# A helical minibinder against a bacterial response regulator

The starting design was a 65-residue minibinder that laid two helices against a bacterial response regulator.

Target sequence: MTSGKKNILMIDDDRDFVLSTKTFLEGRGYKVETAHNGTEGWEKIKSGKADLIVLDIMMDTDNEGFNLAYKMKEDEKTKKIPIIIVSGFSQHLKEKMDQFEFVMGRDWPAAAQMEKPVDLKDLASTIGRILG

Starting binder: SLEEEMEIVDRMLDEKIEELREKMEAADEKGITDRKIRRKVIMEAFAPFMKLLKKYQKLEKEAAQ

Structure prediction before any mutation:
Amino acid sequence: MTSGKKNILMIDDDRDFVLSTKTFLEGRGYKVETAHNGTEGWEKIKSGKADLIVLDIMMDTDNEGFNLAYKMKEDEKTKKIPIIIVSGFSQHLKEKMDQFEFVMGRDWPAAAQMEKPVDLKDLASTIGRILG
Amino acid sequence: SLEEEMEIVDRMLDEKIEELREKMEAADEKGITDRKIRRKVIMEAFAPFMKLLKKYQKLEKEAAQ
Repeated sequence: MTSGKKNILMIDDDRDFVLSTKTFLEGRGYKVETAHNGTEGWEKIKSGKADLIVLDIMMDTDNEGFNLAYKMKEDEKTKKIPIIIVSGFSQHLKEKMDQFEFVMGRDWPAAAQMEKPVDLKDLASTIGRILG
Repeated sequence: SLEEEMEIVDRMLDEKIEELREKMEAADEKGITDRKIRRKVIMEAFAPFMKLLKKYQKLEKEAAQ
């Protein structure tokens, strides 16, 4: 049953968002694992079979969300795993983050980013496009 | 005022973006391609940038009340 299913790892300390998103994506045929801080997330990335990561860079637990994305890109075993970054930025702050990302260029670690509150249909569509 | 604080933080955000640009250009000019070295530069710039983003976001919420 797990052959053919894609494994999504959600790394986010917002338990309501995680639960609703896990339920939604599992209804769409994904296997979903969760982590609620960067330390837990990294351990699951190293030991798991994640095909894609959904990462909240504004997690406050380990001060390490963005650093986690970079650790993945530095590790040969995990660098090809695509990352979707989610954030709660306003349009103004998203524009600032986009400028920072542009300066980083090829050093930017994510395949896509989305704003909270996340439209779950859009998230699933984005996941399908990236994994497709 | 709240608007003046937001303008100051907004300028500081732009300054941090420019600081990263200058550091990444300097690294490129020196031929530094080691990802761990580049990561250190980026993370040193990102921490204060993220702090300013959070500060601005807090001010936005205050302004909306």

The binder's second helix ran from target E74 and D107, across a hydrophobic patch formed by F66, F89, L93, M97 and F100, to target S90. Its first helix followed the target from H92 to M104. All structures and binding outcomes here were predicted by computation, and none was measured. Each round changed the best design so far, called the parent.

## The hydrophobic patch and its edges

Round 1 made I17H and F46Y. Binder I17 had touched target Q99, and F46 had rested on target F66, M97 and F100. Compared with the parent, the variant showed essentially no change in predicted affinity. H17 added target F100 and V103 while Y46 lost M97, possibly an even trade. Neither change was kept.

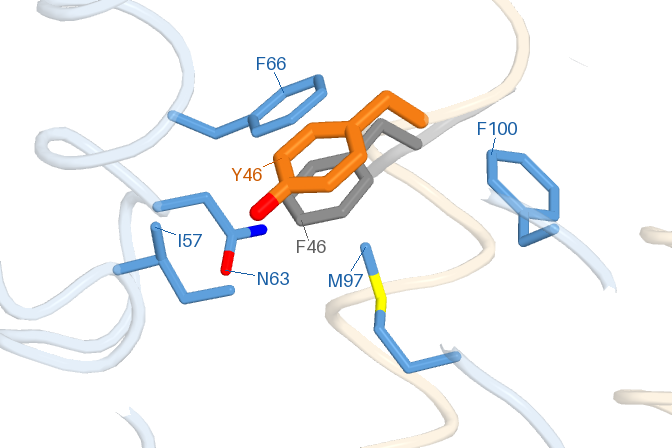
F46Y near target F66, M97 and F100, with the old side chain gray, the new one orange and target residues blue. In every panel, a dashed line is a polar contact in that particular model; the text counts only contacts that most of the models share.

Round 2 made D10N and L53V. Binder D10 had hydrogen-bonded to target H92 and paired with K96; L53 had touched target F89 and L93. The modelled complex formed about as readily, and the parent stayed. N10 held the hydrogen bond without the salt bridge, and V53 added target M58, suggesting that this bridge was dispensable.

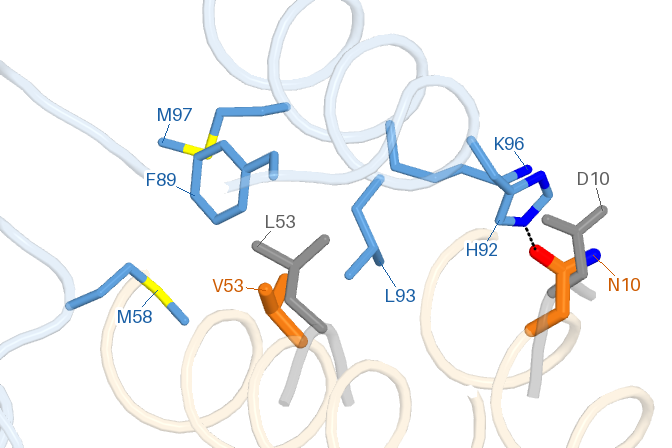
L53V and D10N near target M58, F89, H92, L93 and K96.

Round 3 tried K54H and E60R. Binder K54 had lain against target M58, while E60 had hydrogen-bonded to target S90 and touched L93. Predicted binding strength seemed lower than the parent's, and both were dropped. H54 still met target M58, but R60 only leaned on S90. Losing the glutamate's contacts may explain the decline, though neither change was tested alone.

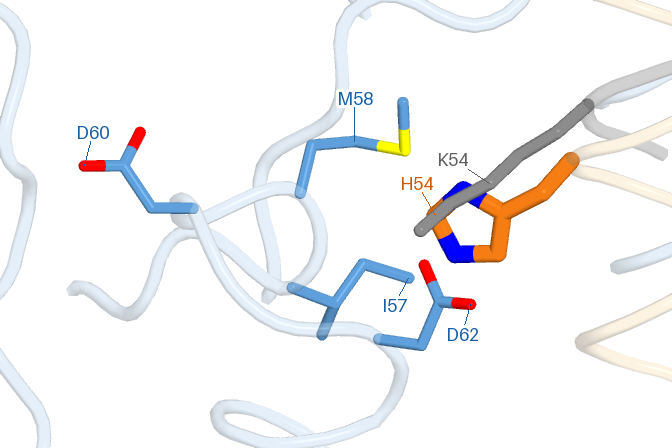
K54H near target I57, M58, D60 and D62.

Round 4 paired I17F with R39H. Binder I17 had met target Q99; R39 had touched target Y70, hydrogen-bonded to N67 and formed a salt bridge with E74. Interaction was predicted to be largely unaffected, so neither was kept. F17 added target F100 and V103, perhaps offsetting the polar bonds lost by H39, which still touched target Y70 and E74.

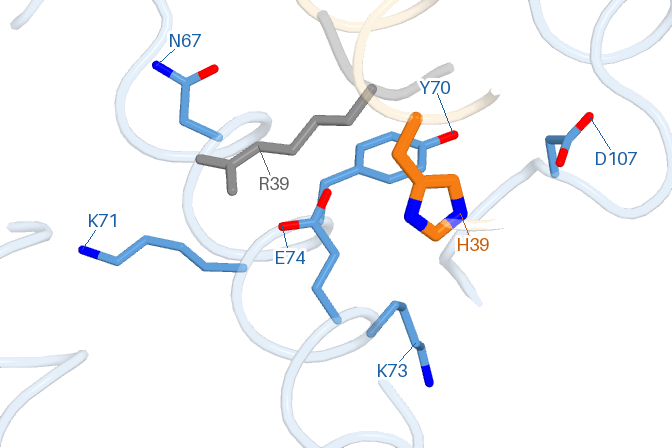
R39H near target N67, Y70 and E74.

Round 5 made K16F and R21L. Binder K16 had lacked a lasting contact, and R21 had rested on target V103. Computed binding was about unaltered, and the parent stayed. F16 only grazed target F100 and L21 still met V103, so the added hydrophobic surface probably found little to cover.

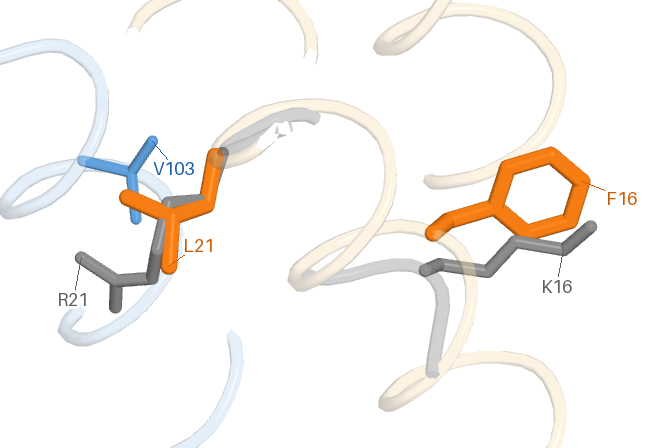
R21L and K16F with target V103.

## The surface around target N67 and the flanks

Round 6 made M43W, where the binder's methionine had lain on target F66 and N67. With tryptophan in place, expected affinity was about unchanged, and it was not kept. W43 met the same residues, apparently gaining nothing from its bulk. Binder R39 lost its hydrogen bond to target N67, as it did in many neutral rounds.

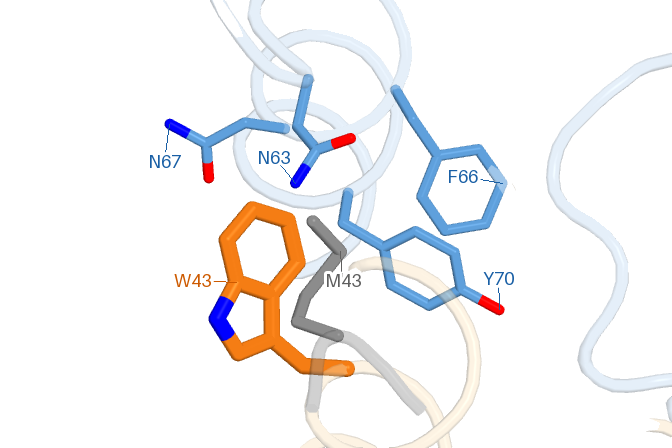
M43W near target F66, N67 and Y70.

Round 7 replaced that same methionine over target F66 and N67 through M43S. Against the parent, this binder showed no real shift in predicted affinity and was set aside. S43 left target F66 but hydrogen-bonded to N67, which may have compensated.

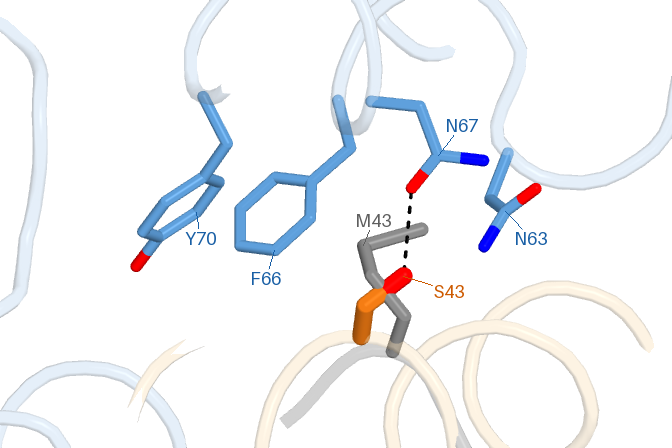
M43S near target N63, F66 and N67.

Round 8 made I17Y and Q57S. Binder I17 had touched target Q99, and Q57 had hydrogen-bonded to the backbone of target G88. The complex was predicted to form about as readily, so the parent stayed. Y17 added target F100 and V103, while the short S57 lost the backbone bond. As before, a ring at position 17 widened contact without a net gain for the pair.

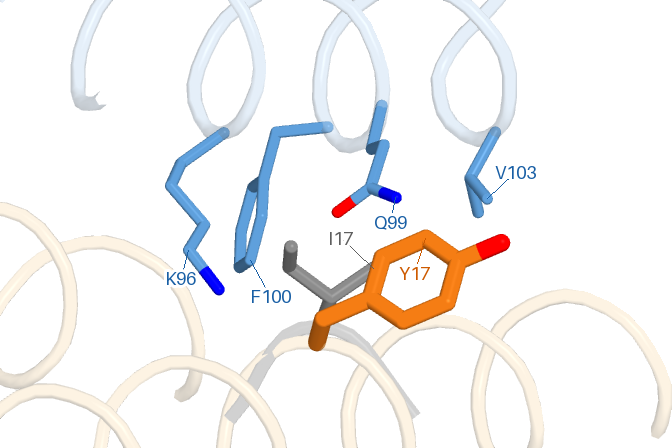
I17Y near target Q99, F100 and V103.

Round 9 tried S1G and M43L. Binder S1 had no steady partner, and M43 had covered target F66 and N67. Modelled binding strength seemed level with the parent's, and neither was kept. G1 stayed free, while L43 met target F66 and Y70, perhaps balancing the salt bridge that binder R39 lost with target E74.

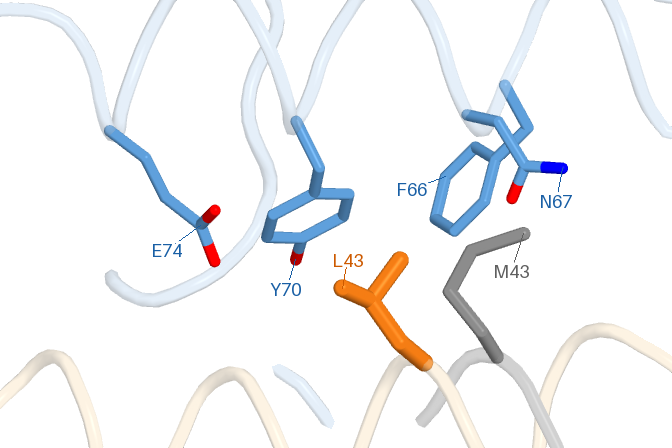
M43L near target F66, N67, Y70 and E74.

## The target K96 helix and the outer contacts

Round 10 made D10Q and F49Q. Binder D10 had bonded to target H92 and K96, and F49 had sat against target K96, M97 and F100. Interaction was predicted to be strongly disfavoured, and the pair was discarded. Q10 kept target H92 but lost the salt bridge, Q49 retained only target F100, and binder L13, M50 and L53 also lost packing. Since losing that bridge was tolerated in round 2, the likelier cause was a polar amide at position 49 facing hydrophobic surface, though this was not isolated.

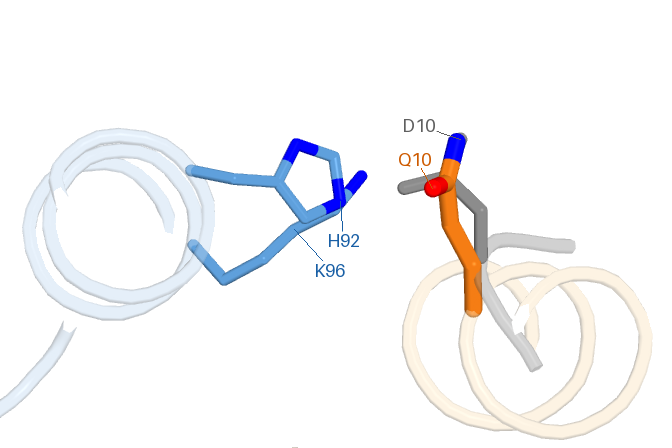
D10Q near target H92 and K96.

Round 11 paired M43Q with Q57M. Binder M43 had touched target F66 and N67, and Q57 the backbone of target G88. Binding was computed to be much the same, and the parent stayed. Q43 traded packing for a hydrogen bond to target N67, while M57 did the reverse, settling on target M58, F89 and L93. The exchanges may have cancelled.

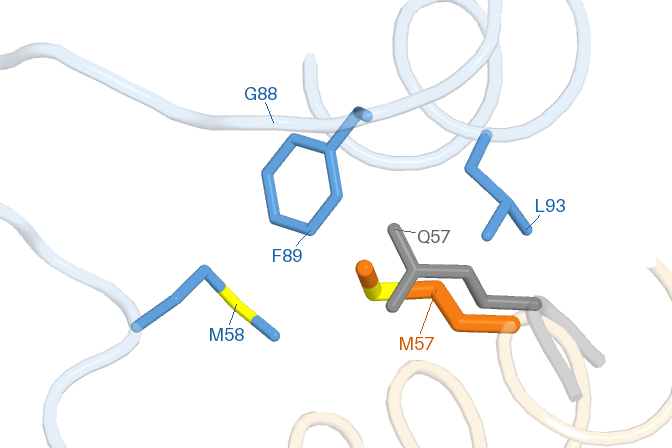
Q57M near target M58, G88, F89 and L93.

Round 12 made R38I and I42L. Binder R38 had formed a salt bridge with target D107, and I42 had nestled among target Y70, M104 and D107. With both in the sequence, predicted affinity hardly moved, so neither was kept. L42 preserved the packing and I38 merely brushed target D107, suggesting that this bridge contributed little.

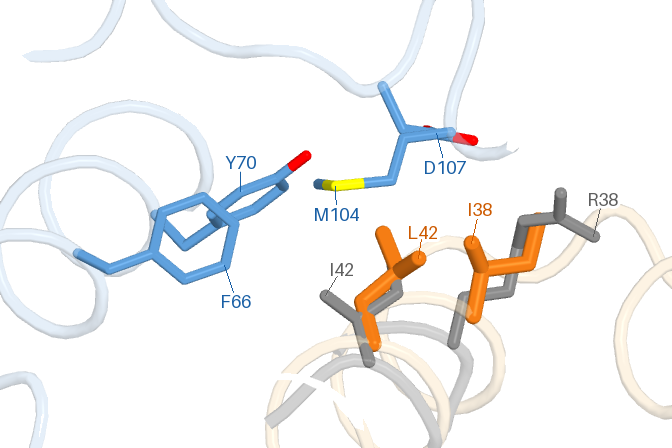
I42L and R38I near target Y70, M104 and D107.

Round 13 tried L13Q and M50I. Binder L13 had touched target K96, and M50 had touched target I57 and F89. The variant showed about the parent's predicted affinity and was set aside. Q13 still met target K96, and I50 exchanged target F89 for M58, plausibly equivalent packing.

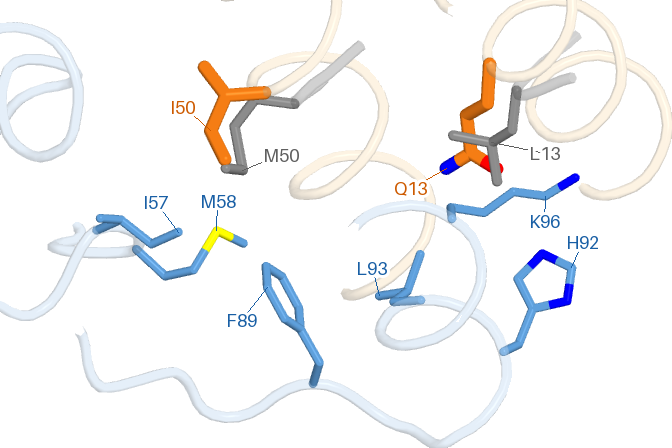
M50I and L13Q near target I57, M58, F89 and K96.

Round 14 made D14V and F49L. Binder D14 had paired with target K96, and F49 had covered target K96, M97 and F100. The modelled complex formed about as readily, and the parent stayed. V14 lost the salt bridge, while binder Y56 gained a hydrogen bond to target H92. L49 kept only target F100, just as Q49 had, so hydrophobic character may have mattered more here than the ring's reach.

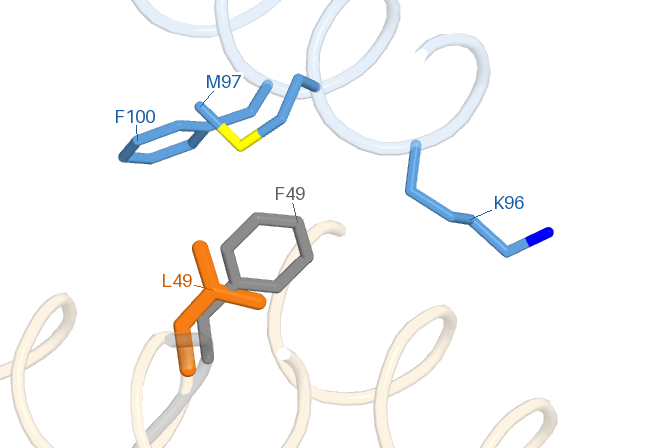
F49L near target K96, M97 and F100.

## Along the binder's second helix

Round 15 made K36N, where the binder's lysine had only skimmed target E74. Predicted binding strength seemed on a par with the parent's, and the change was not kept. N36 found no steady partner, and there was probably little to lose at this edge.

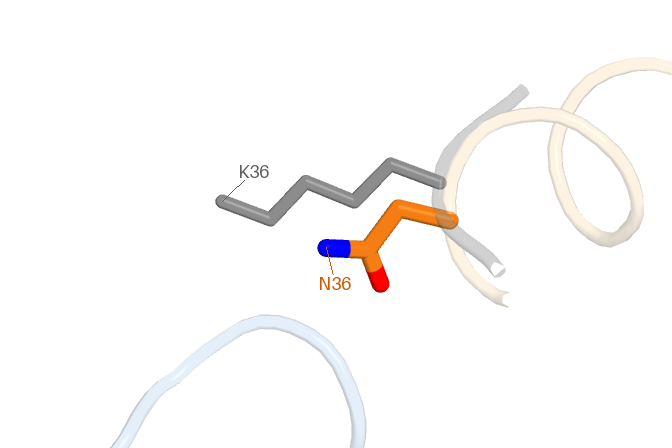
K36N, with the old binder laid onto the new pose and no target residue close enough to draw.

Round 16 made L53M and K54R. Binder L53 had rested on target F89 and L93, and K54 on target M58. Interaction was predicted to be favoured, and this variant became the parent. M53 additionally reached target K96 and M97, while R54 added target T61 and a hydrogen bond to the backbone of target D60. Longer reach plausibly helped, but the credit could not be assigned to either change.

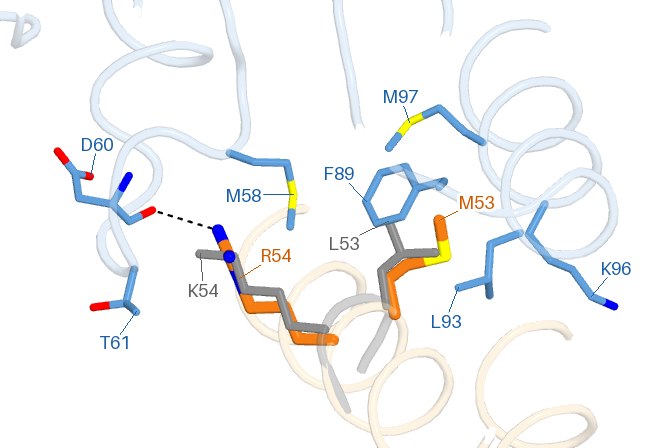
K54R and L53M near target M58, D60, T61, F89, L93 and M97.

Round 17 made F46L. In the new parent, binder F46 had touched target N63, F66 and F100. Computed binding was tighter, and the change was carried forward. L46 kept target F66 and F100 and exchanged N63 for Y70, while binder M50 gained target N63 and F66. The smaller side chain may have let its neighbour settle against the target.

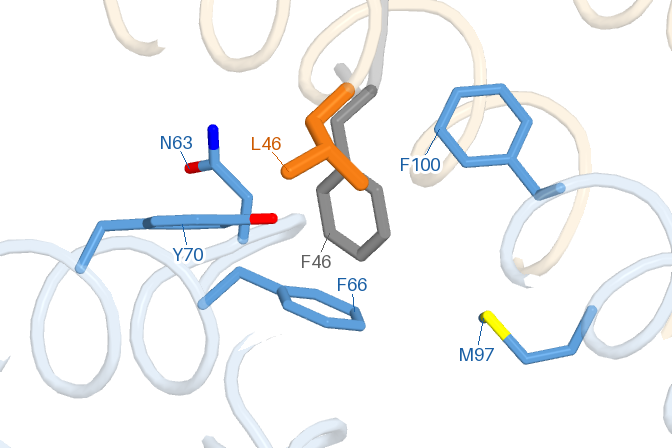
F46L near target N63, F66, Y70 and F100.

Round 18 combined R39H and M43L. Binder R39 had touched target Y70 and formed a salt bridge with E74; M43 had lain on target N67 and Y70. Once both were in the sequence, expected affinity was higher, and they were kept. H39 held target Y70 and hydrogen-bonded to E74, L43 added target F66, and binder K36 came to rest on target E74. Each change had appeared in a neutral pair, in rounds 4 and 9, so the gain may have needed their combination or the remodelled helix.

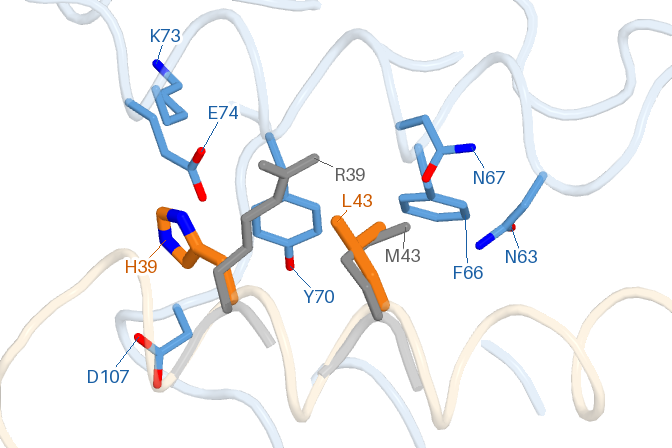
R39H and M43L near target F66, N67, Y70 and E74.

## The whole interface

The best design carried R39H, M43L, F46L, L53M and K54R. It was predicted to bind far better than the start, with a confidently modelled interface.

Final binder: SLEEEMEIVDRMLDEKIEELREKMEAADEKGITDRKIRHKVILEALAPFMKLMRKYQKLEKEAAQ

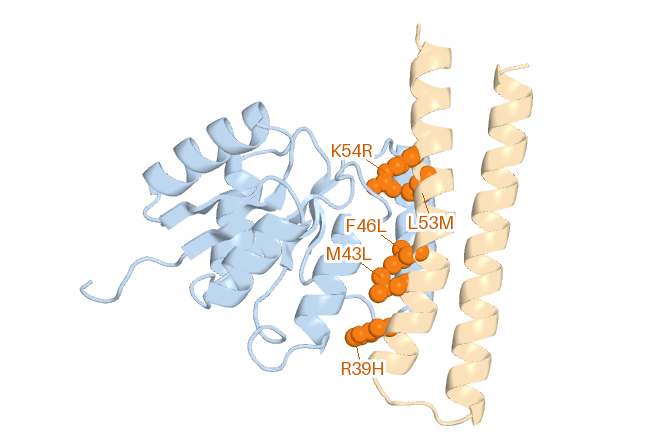
The final complex, with the target pale blue, the binder pale orange and side chains that differ from the start as orange spheres.

The predictions favoured a hydrophobic stripe at binder positions 42, 43, 46, 49, 50 and 53, supported by 17 and 20, covering target F66, Y70, F89, L93, M97, F100 and M104. Leucine was preferred to phenylalanine at 46, the only gain traced to a single change, while either served at 49. Methionine at 53 with arginine at 54, and histidine at 39 with leucine at 43, were favoured as pairs, although R54 retained only target M58 in the final model.

Polar residues lined the stripe: binder D10 and D14 met target K96, R38 met target D107, Q57 met target G88, and E60 met target S90. Each of the salt bridges appeared expendable, and added rings at binder 16, 17 or 43 brought no evident benefit. The predictions argued against H54 with R60, and most strongly against Q10 with Q49, which suggested keeping binder E60 and keeping position 49 hydrophobic.